User: Which surface of the Ragulator subunit LAMTOR5 does this nanobody cover?

Target: MDRECFRMPSGRWAASRMKNPSIVGVLCTDSQGLNLGCRGTLSDEHAGVISVLAQQAAKLTSDPTDIPVVCLESDNGNVMIQKHDGITVAVHKMAS

Starting nanobody: DVQLVESGGGLVQAGGSLGLSCAASGTLRKNSSVGWYRQAPGKQREMVATSYSEDETNYADSAKGRFTISRDNAKNTVYLQMNSLKPEDTAVYYCNYLGLGPSLKEYNYWGQGTQVTVSS

A model of the two together, with the target as the first chain:
Amino acid sequence: MDRECFRMPSGRWAASRMKNPSIVGVLCTDSQGLNLGCRGTLSDEHAGVISVLAQQAAKLTSDPTDIPVVCLESDNGNVMIQKHDGITVAVHKMAS
Amino acid sequence: DVQLVESGGGLVQAGGSLGLSCAASGTLRKNSSVGWYRQAPGKQREMVATSYSEDETNYADSAKGRFTISRDNAKNTVYLQMNSLKPEDTAVYYCNYLGLGPSLKEYNYWGQGTQVTVSS
């Protein structure tokens, strides 16, 4: 997962991710589900559920250095979600 | 359900122009990805242009500088202006609407396609 959200203003990070033609949505949230930046198919309405999914997934590993990736697969693509250091990143990608 | 209907395809000579339109049933949300894809015979479907919001667009390298996507939310319609057409642009062009519901359920709709044929 891309962690550049901390290194750039959240809007610029989201715009940079959307230059990849397979990526159709991006979102970055803090640990409380506050939207730090989004573009495309992902928006404010998704921030809470994405943050909760990442938090619950973290409870499934016994090693705090083993950072899970949640992947919501569909026929048309996926949403990949990963939390690291209090920041959760979600990327919505179309299947080729 | 959203239904998408493309129009504007046809036969055009190389160097010519065509405008495609895609009318959608229902209201398209501003945060949805709408756009144009194409599929030539024997090839995989490829992105041509997408619009994520009023001012956010993305183009395939093959389309940059020649094609322009635009969006009229009041008419629920998305457009693709294609200029300087080449025989390589010959394909069926599909309109696409892609969104995520509040629970991350994916909603993905495609039109039936419109044929664009560019002759030399």

Expert: CDR3 lies across a largely hydrophobic patch where the helix bearing H46, V49 and I50 meets strands bearing L72, V79 and H92. CDR1 reaches S43 and E45, while CDR2 covers M18, V24 and R39. Residues named this way are the target's unless marked as the binder's, and numbering is sequential along each chain, not an antibody scheme.

All structures and outcomes here are computed, with nothing measured in a lab. Each round is compared with the template, the best design so far.

User: Might N to S at position 31, T to R at 57, P to K at 102 and E to A at 106 together weaken binding?

Expert: Yes, poorer binding is expected. Position 106 loses hydrogen bonds to S74, N76 and H92, and 31 trades its bond to S43 for one to the G40 backbone. The lysine meets E45, while 57 stays out of contact. No single mutation can be blamed.

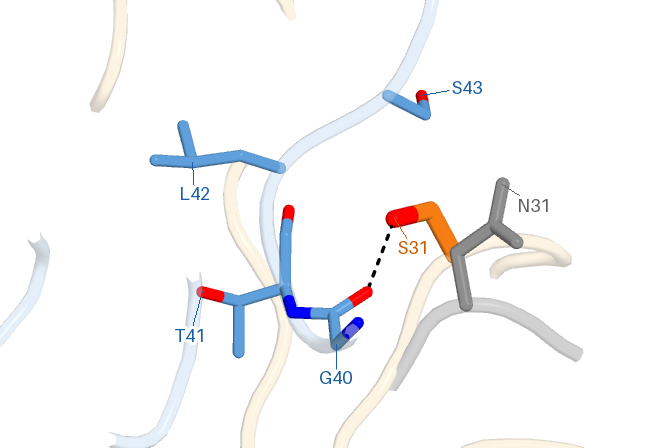
N to S at position 31 near target G40 to S43, with the old side chain gray, the new one orange and the target blue. Throughout, dashed lines are the polar contacts of just the one model drawn; the text follows the consensus of the predictions, so the two can differ.

User: Say we put N to E at position 58, in CDR2. Gain, loss or no real change?

Expert: A large predicted loss, with no reliable placement of the binder. The asparagine only grazes M18 to P21. An acid might seem suited to nearby K19, so the contacts don't explain this.

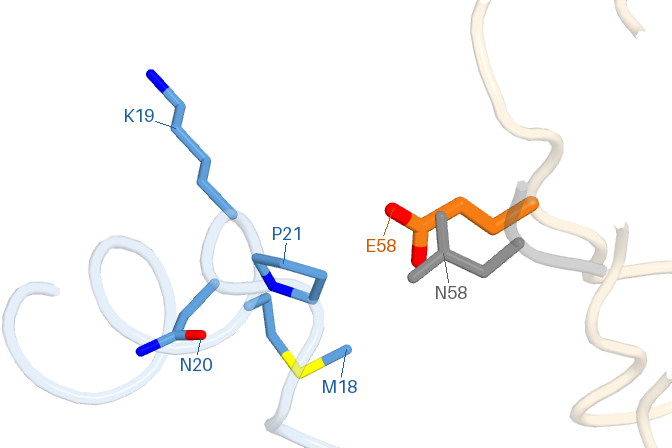
N to E at position 58 near target M18 to P21.

User: I need at least the template's binding. Does L to V at position 98, in CDR3, clear that bar?

Expert: Yes, it is predicted to surpass it, and becomes the template. Valine keeps M94, leaves V24 and H92, and touches T41. Binder S33 now meets V24 and binder N58 bonds to the K19 backbone, suggesting that a shorter side chain lets neighbouring loops settle.

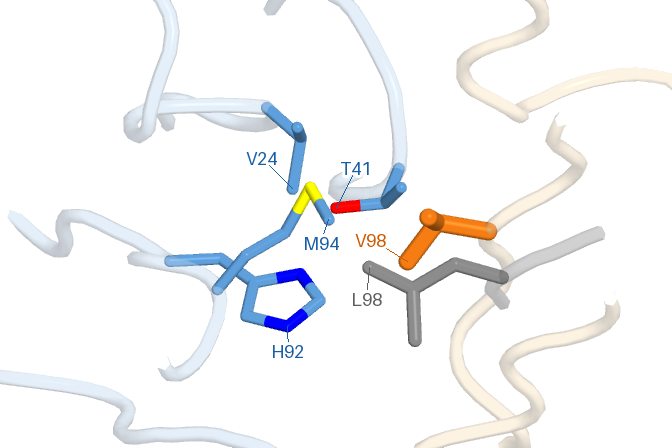
L to V at position 98 among target V24, T41, H92 and M94.

User: Would R to S at position 29, N to D at 31, E to L at 56 and P to R at 102 bind more poorly?

Expert: Yes, far more poorly in the prediction. The salt bridges from 29 to E45 and from 56 to R39 vanish, a plausible cause. Leucine's contact with M18 and a backbone bond from 31 to T41 apparently don't compensate, and 102 remains peripheral.

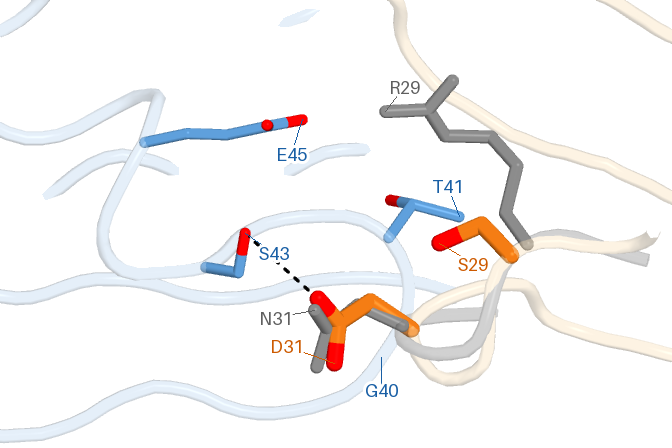
N to D at position 31 and R to S at 29 near target T41, S43 and E45.

User: What about S to A at position 33 with G to H at 101: gain or loss?

Expert: A predicted gain, and both enter the template. Position 33, in CDR1, still touches V24, whose nonpolar side chain may prefer alanine. Position 101 keeps its backbone bond to H46, and binder L100 gains contact there. Neither mutation can take sole credit.

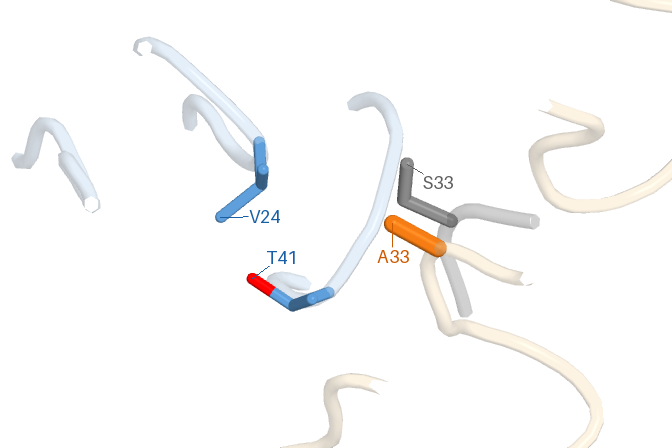
S to A at position 33 beside target V24 and T41.

User: Does L to S at position 104 keep up with the template?

Expert: No, it is predicted to fall far short, with no trustworthy complex. This CDR3 leucine nestles against H46, V49, I50 and L72. Small, polar serine probably leaves that greasy patch unfilled.

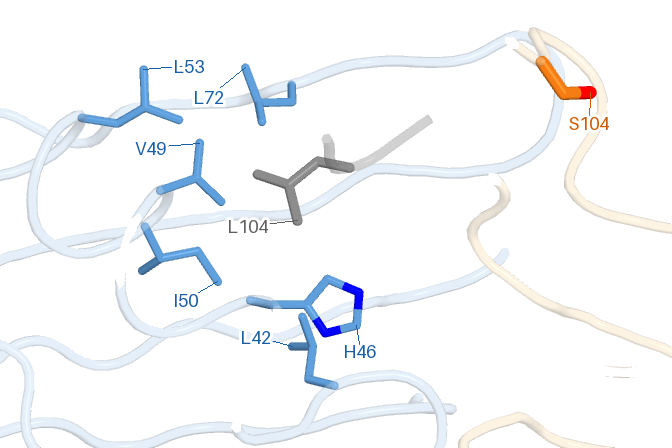
L to S at position 104, laid onto the earlier design's pose, near target H46, V49, I50 and L72.

User: Might N to R at position 58 with G to Y at 99 weaken binding?

Expert: No, binding should be similar, so the template stays. Arginine reaches further than asparagine, bonding to the M18 and N20 backbones and touching K19. Position 99 still only brushes T41, and CDR3 loses contacts with T41 and M94, perhaps offsetting the new bonds.

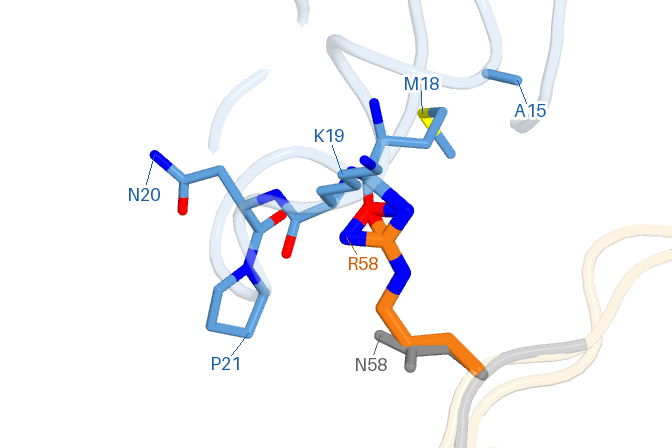
N to R at position 58 near target M18, K19 and N20.

User: Say we combine T to R at position 57, N to R at 58, H to S at 101 and E to A at 106. Which way does binding go?

Expert: Toward a predicted gain, making this the template. Position 58 bonds to the M18 backbone and touches K19. Alanine at 106 gives up bonds to S74 and H92 but lies against N76 and G77, its backbone bonding to N76. Position 101 still holds H46, and 57 makes no steady contact. The mutations at 57 and 106 also appeared in the first round's loss, so context seems to matter.

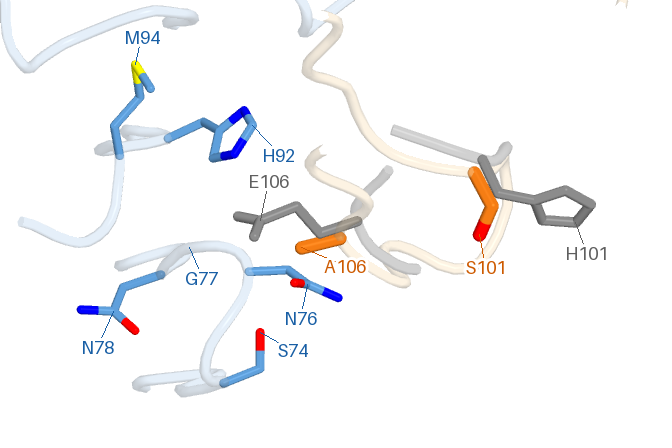
E to A at position 106 and H to S at 101, with target S74, N76, G77 and H92.

User: Do S to H at position 32, E to H at 56, R to Y at 58 and A to D at 106 clear the bar?

Expert: No, they are expected to miss it widely. Position 56 keeps a hydrogen bond to R39 but loses the salt bridge. Tyrosine touches K19 and P21 without bonding to M18, aspartate leaves N76 for S74, and 32 stays marginal. Several losses may add up.

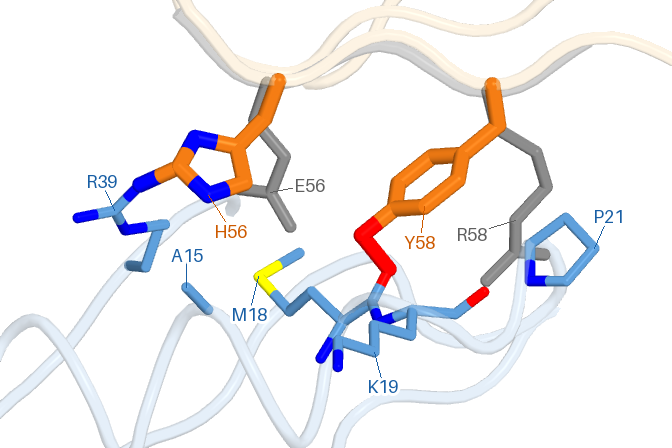
R to Y at position 58 and E to H at 56 near target M18, K19, P21 and R39, with the old binder laid onto the new pose.

User: Should I expect poorer binding from R to K at position 58, L to R at 100, S to D at 101 and L to T at 104?

Expert: Yes, much poorer binding is predicted, with no dependable arrangement. The leucine at 100 normally sits against L42, H46, V79 and H92. Burying a charge there while making 104 more polar is a likely cause, though not an isolated one.

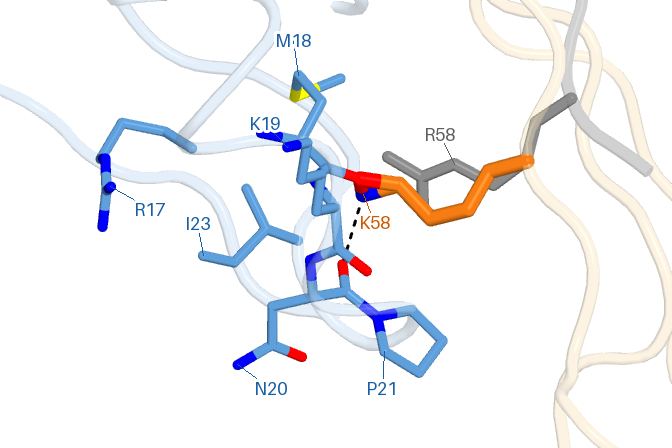
R to K at position 58 near target R17 to P21.

User: And S to D at position 53 with E to D at 56: gain, loss or neither?

Expert: No real change is predicted. The shorter acid at 56 still pairs with R39, though its bond to the G40 backbone goes. Position 53 has no steady partner either way.

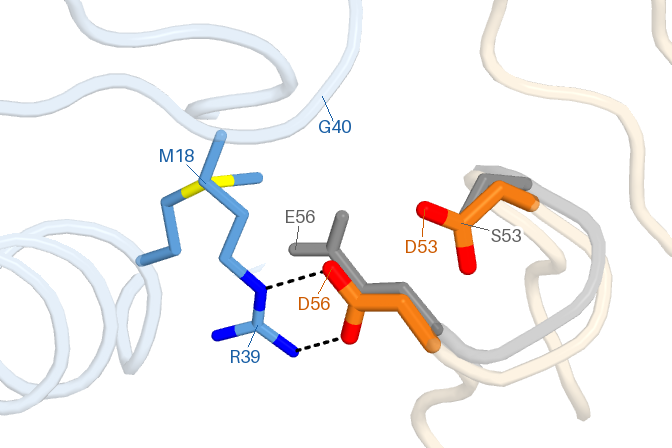
E to D at position 56 and S to D at 53 near target M18, R39 and G40.

User: Does E to D at position 56 with K to R at 105 hold the template's level?

Expert: Yes, it should match it without replacing it. The R39 salt bridge survives, and neither basic residue at 105 engages the target.

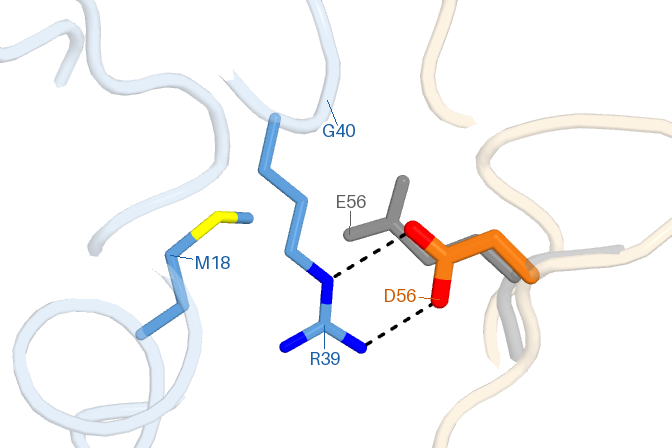
E to D at position 56 beside target R39 and G40.

User: Might L to V at position 104 weaken binding?

Expert: No, similar binding is expected. Valine keeps H46, I50 and L72 and trades V49 for V79. Set against serine, this suggests hydrophobic character matters more here than exact length.

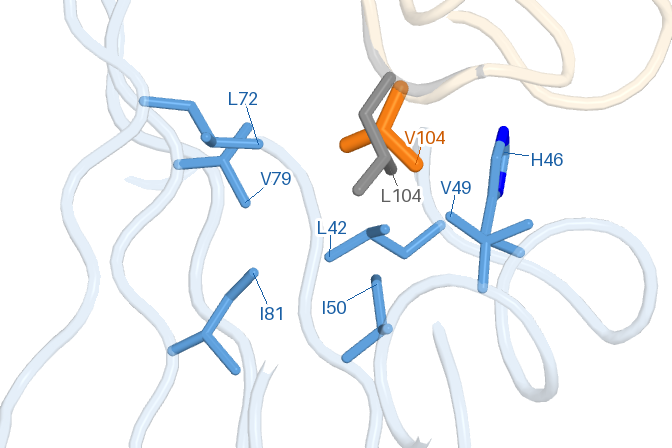
L to V at position 104 among target H46, V49, I50, L72 and V79.

User: Say we make E to D at position 56 alone. Any change?

Expert: None to speak of in the prediction. Aspartate keeps the R39 salt bridge, so the lost G40 bond appears dispensable.

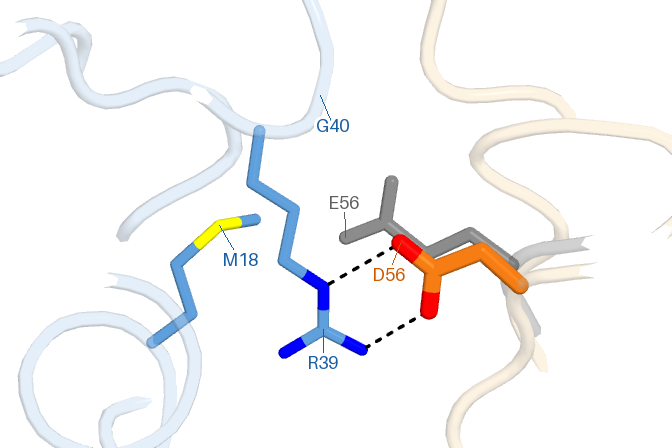
E to D at position 56 near target M18, R39 and G40.

User: Is G to Y at position 99 alone at least as good as the template?

Expert: Yes, a predicted match. Glycine skims T41 and H92, and tyrosine only skims T41, so the ring seems to find little to grip.

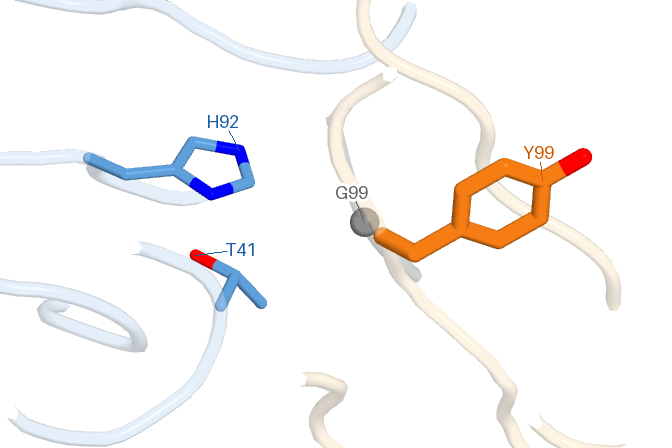
G to Y at position 99 near target T41 and H92.

User: Would N to S at position 31, Y to F at 52, S to D at 53 and R to D at 58 bind more poorly?

Expert: Yes, poorer binding is expected. Position 58 leaves M18 and K19 to pair with R39, and 52 also trades M18 for R39. Serine bonds to S43, while 53 just grazes M1. Releasing M18 may outweigh the new bonds.

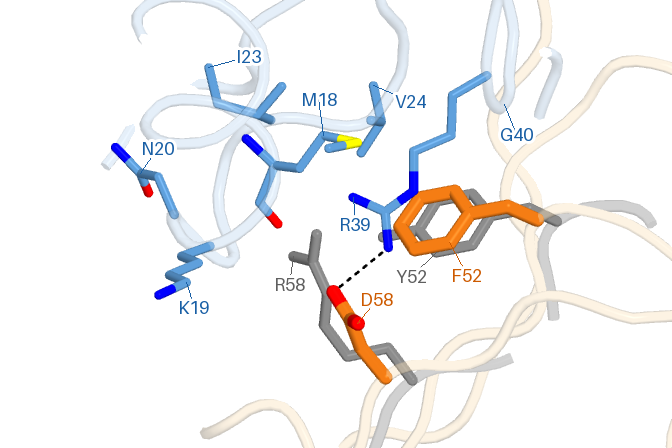
Y to F at position 52 and R to D at 58 near target M18, K19, V24 and R39.

User: Gain or loss from L to F at position 100 with P to L at 102?

Expert: A large predicted loss. Phenylalanine trades H92 for L72, and the new leucine leans on E45 and H46. Binder S101 and L104 both lose their hold on H46, so the ring's bulk or the loss of rigid proline may distort the loop.

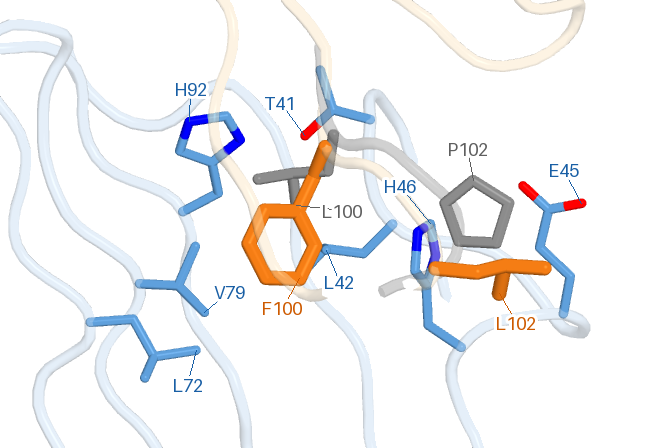
L to F at position 100 and P to L at 102 near target E45, H46, L72 and H92.

User: Do R to V at position 29, A to N at 33, V to L at 98 and L to M at 100 clear the bar?

Expert: No, they are predicted to fall short. Methionine keeps leucine's contacts, asparagine bonds to the V24 and T41 backbones, and 98 regains V24 and H92. However, the E45 salt bridge goes and binder Y52 leaves V24 and G40, perhaps crowded out by the larger residues.

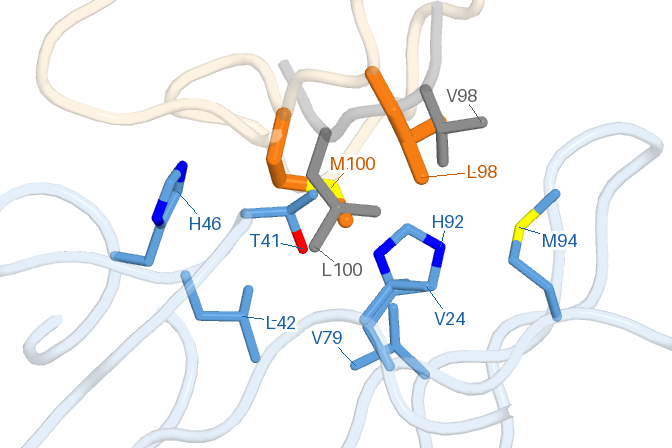
L to M at position 100 and V to L at 98 near target V24, T41, H46 and H92.

User: Might L to W at position 100, S to K at 101, A to P at 106 and N to M at 108 weaken binding?

Expert: Yes, a severe drop is expected, with no credible docked structure. Tryptophan may overfill the site by H46 and V79, and changing 106 and 108 may disturb their contacts with N76. The causes can't be separated.

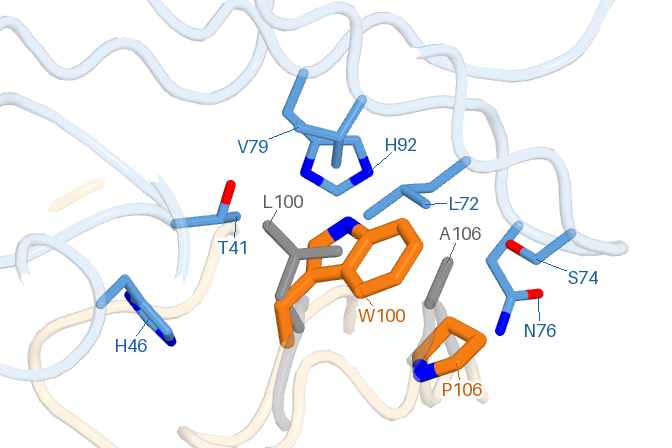
L to W at position 100 and A to P at 106 near target H46, N76, V79 and H92.

User: Which design is best overall?

Expert: The template from round eight: DVQLVESGGGLVQAGGSLGLSCAASGTLRKNSAVGWYRQAPGKQREMVATSYSEDERRYADSAKGRFTISRDNAKNTVYLQMNSLKPEDTAVYYCNYVGLSPSLKAYNYWGQGTQVTVSS

It carries S to A at position 33, T to R at 57, N to R at 58, L to V at 98, G to S at 101 and E to A at 106. Its interface is confidently modelled, and it is predicted to bind far better than the start.

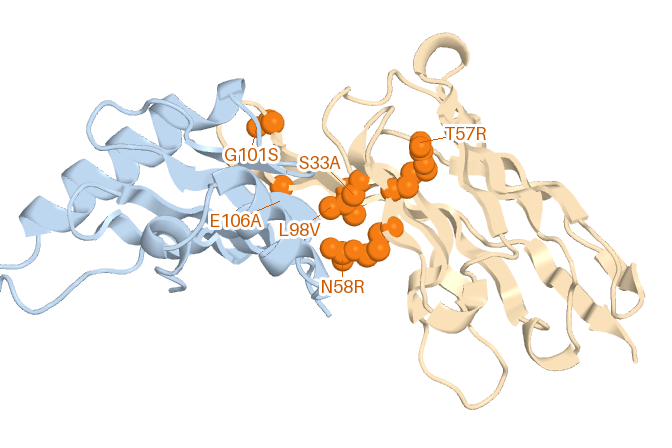
The final complex, with the target pale blue, the binder pale orange and side chains that differ from the start as orange spheres.

User: So what does this target want from a binder?

Expert: The predictions favor medium-sized aliphatic side chains on the patch around H46: leucine at 100 and leucine or valine at 104, with backbone bonds from 100 and 101 to H46. They prefer valine to leucine at 98, beside M94.

Around that core, the best design has arginine at 29 for E45, tyrosine at 52 for M18 and V24, and an acid at 56 for R39, where either length serves. Alanine at 33 and 106 and arginine at 58 are favored only as parts of combinations.

The clearest things to avoid are serine at 104 and glutamate at 58. Aromatic or charged residues at 100 and broken salt bridges at 29 or 56 also accompany predicted losses, though always alongside other mutations.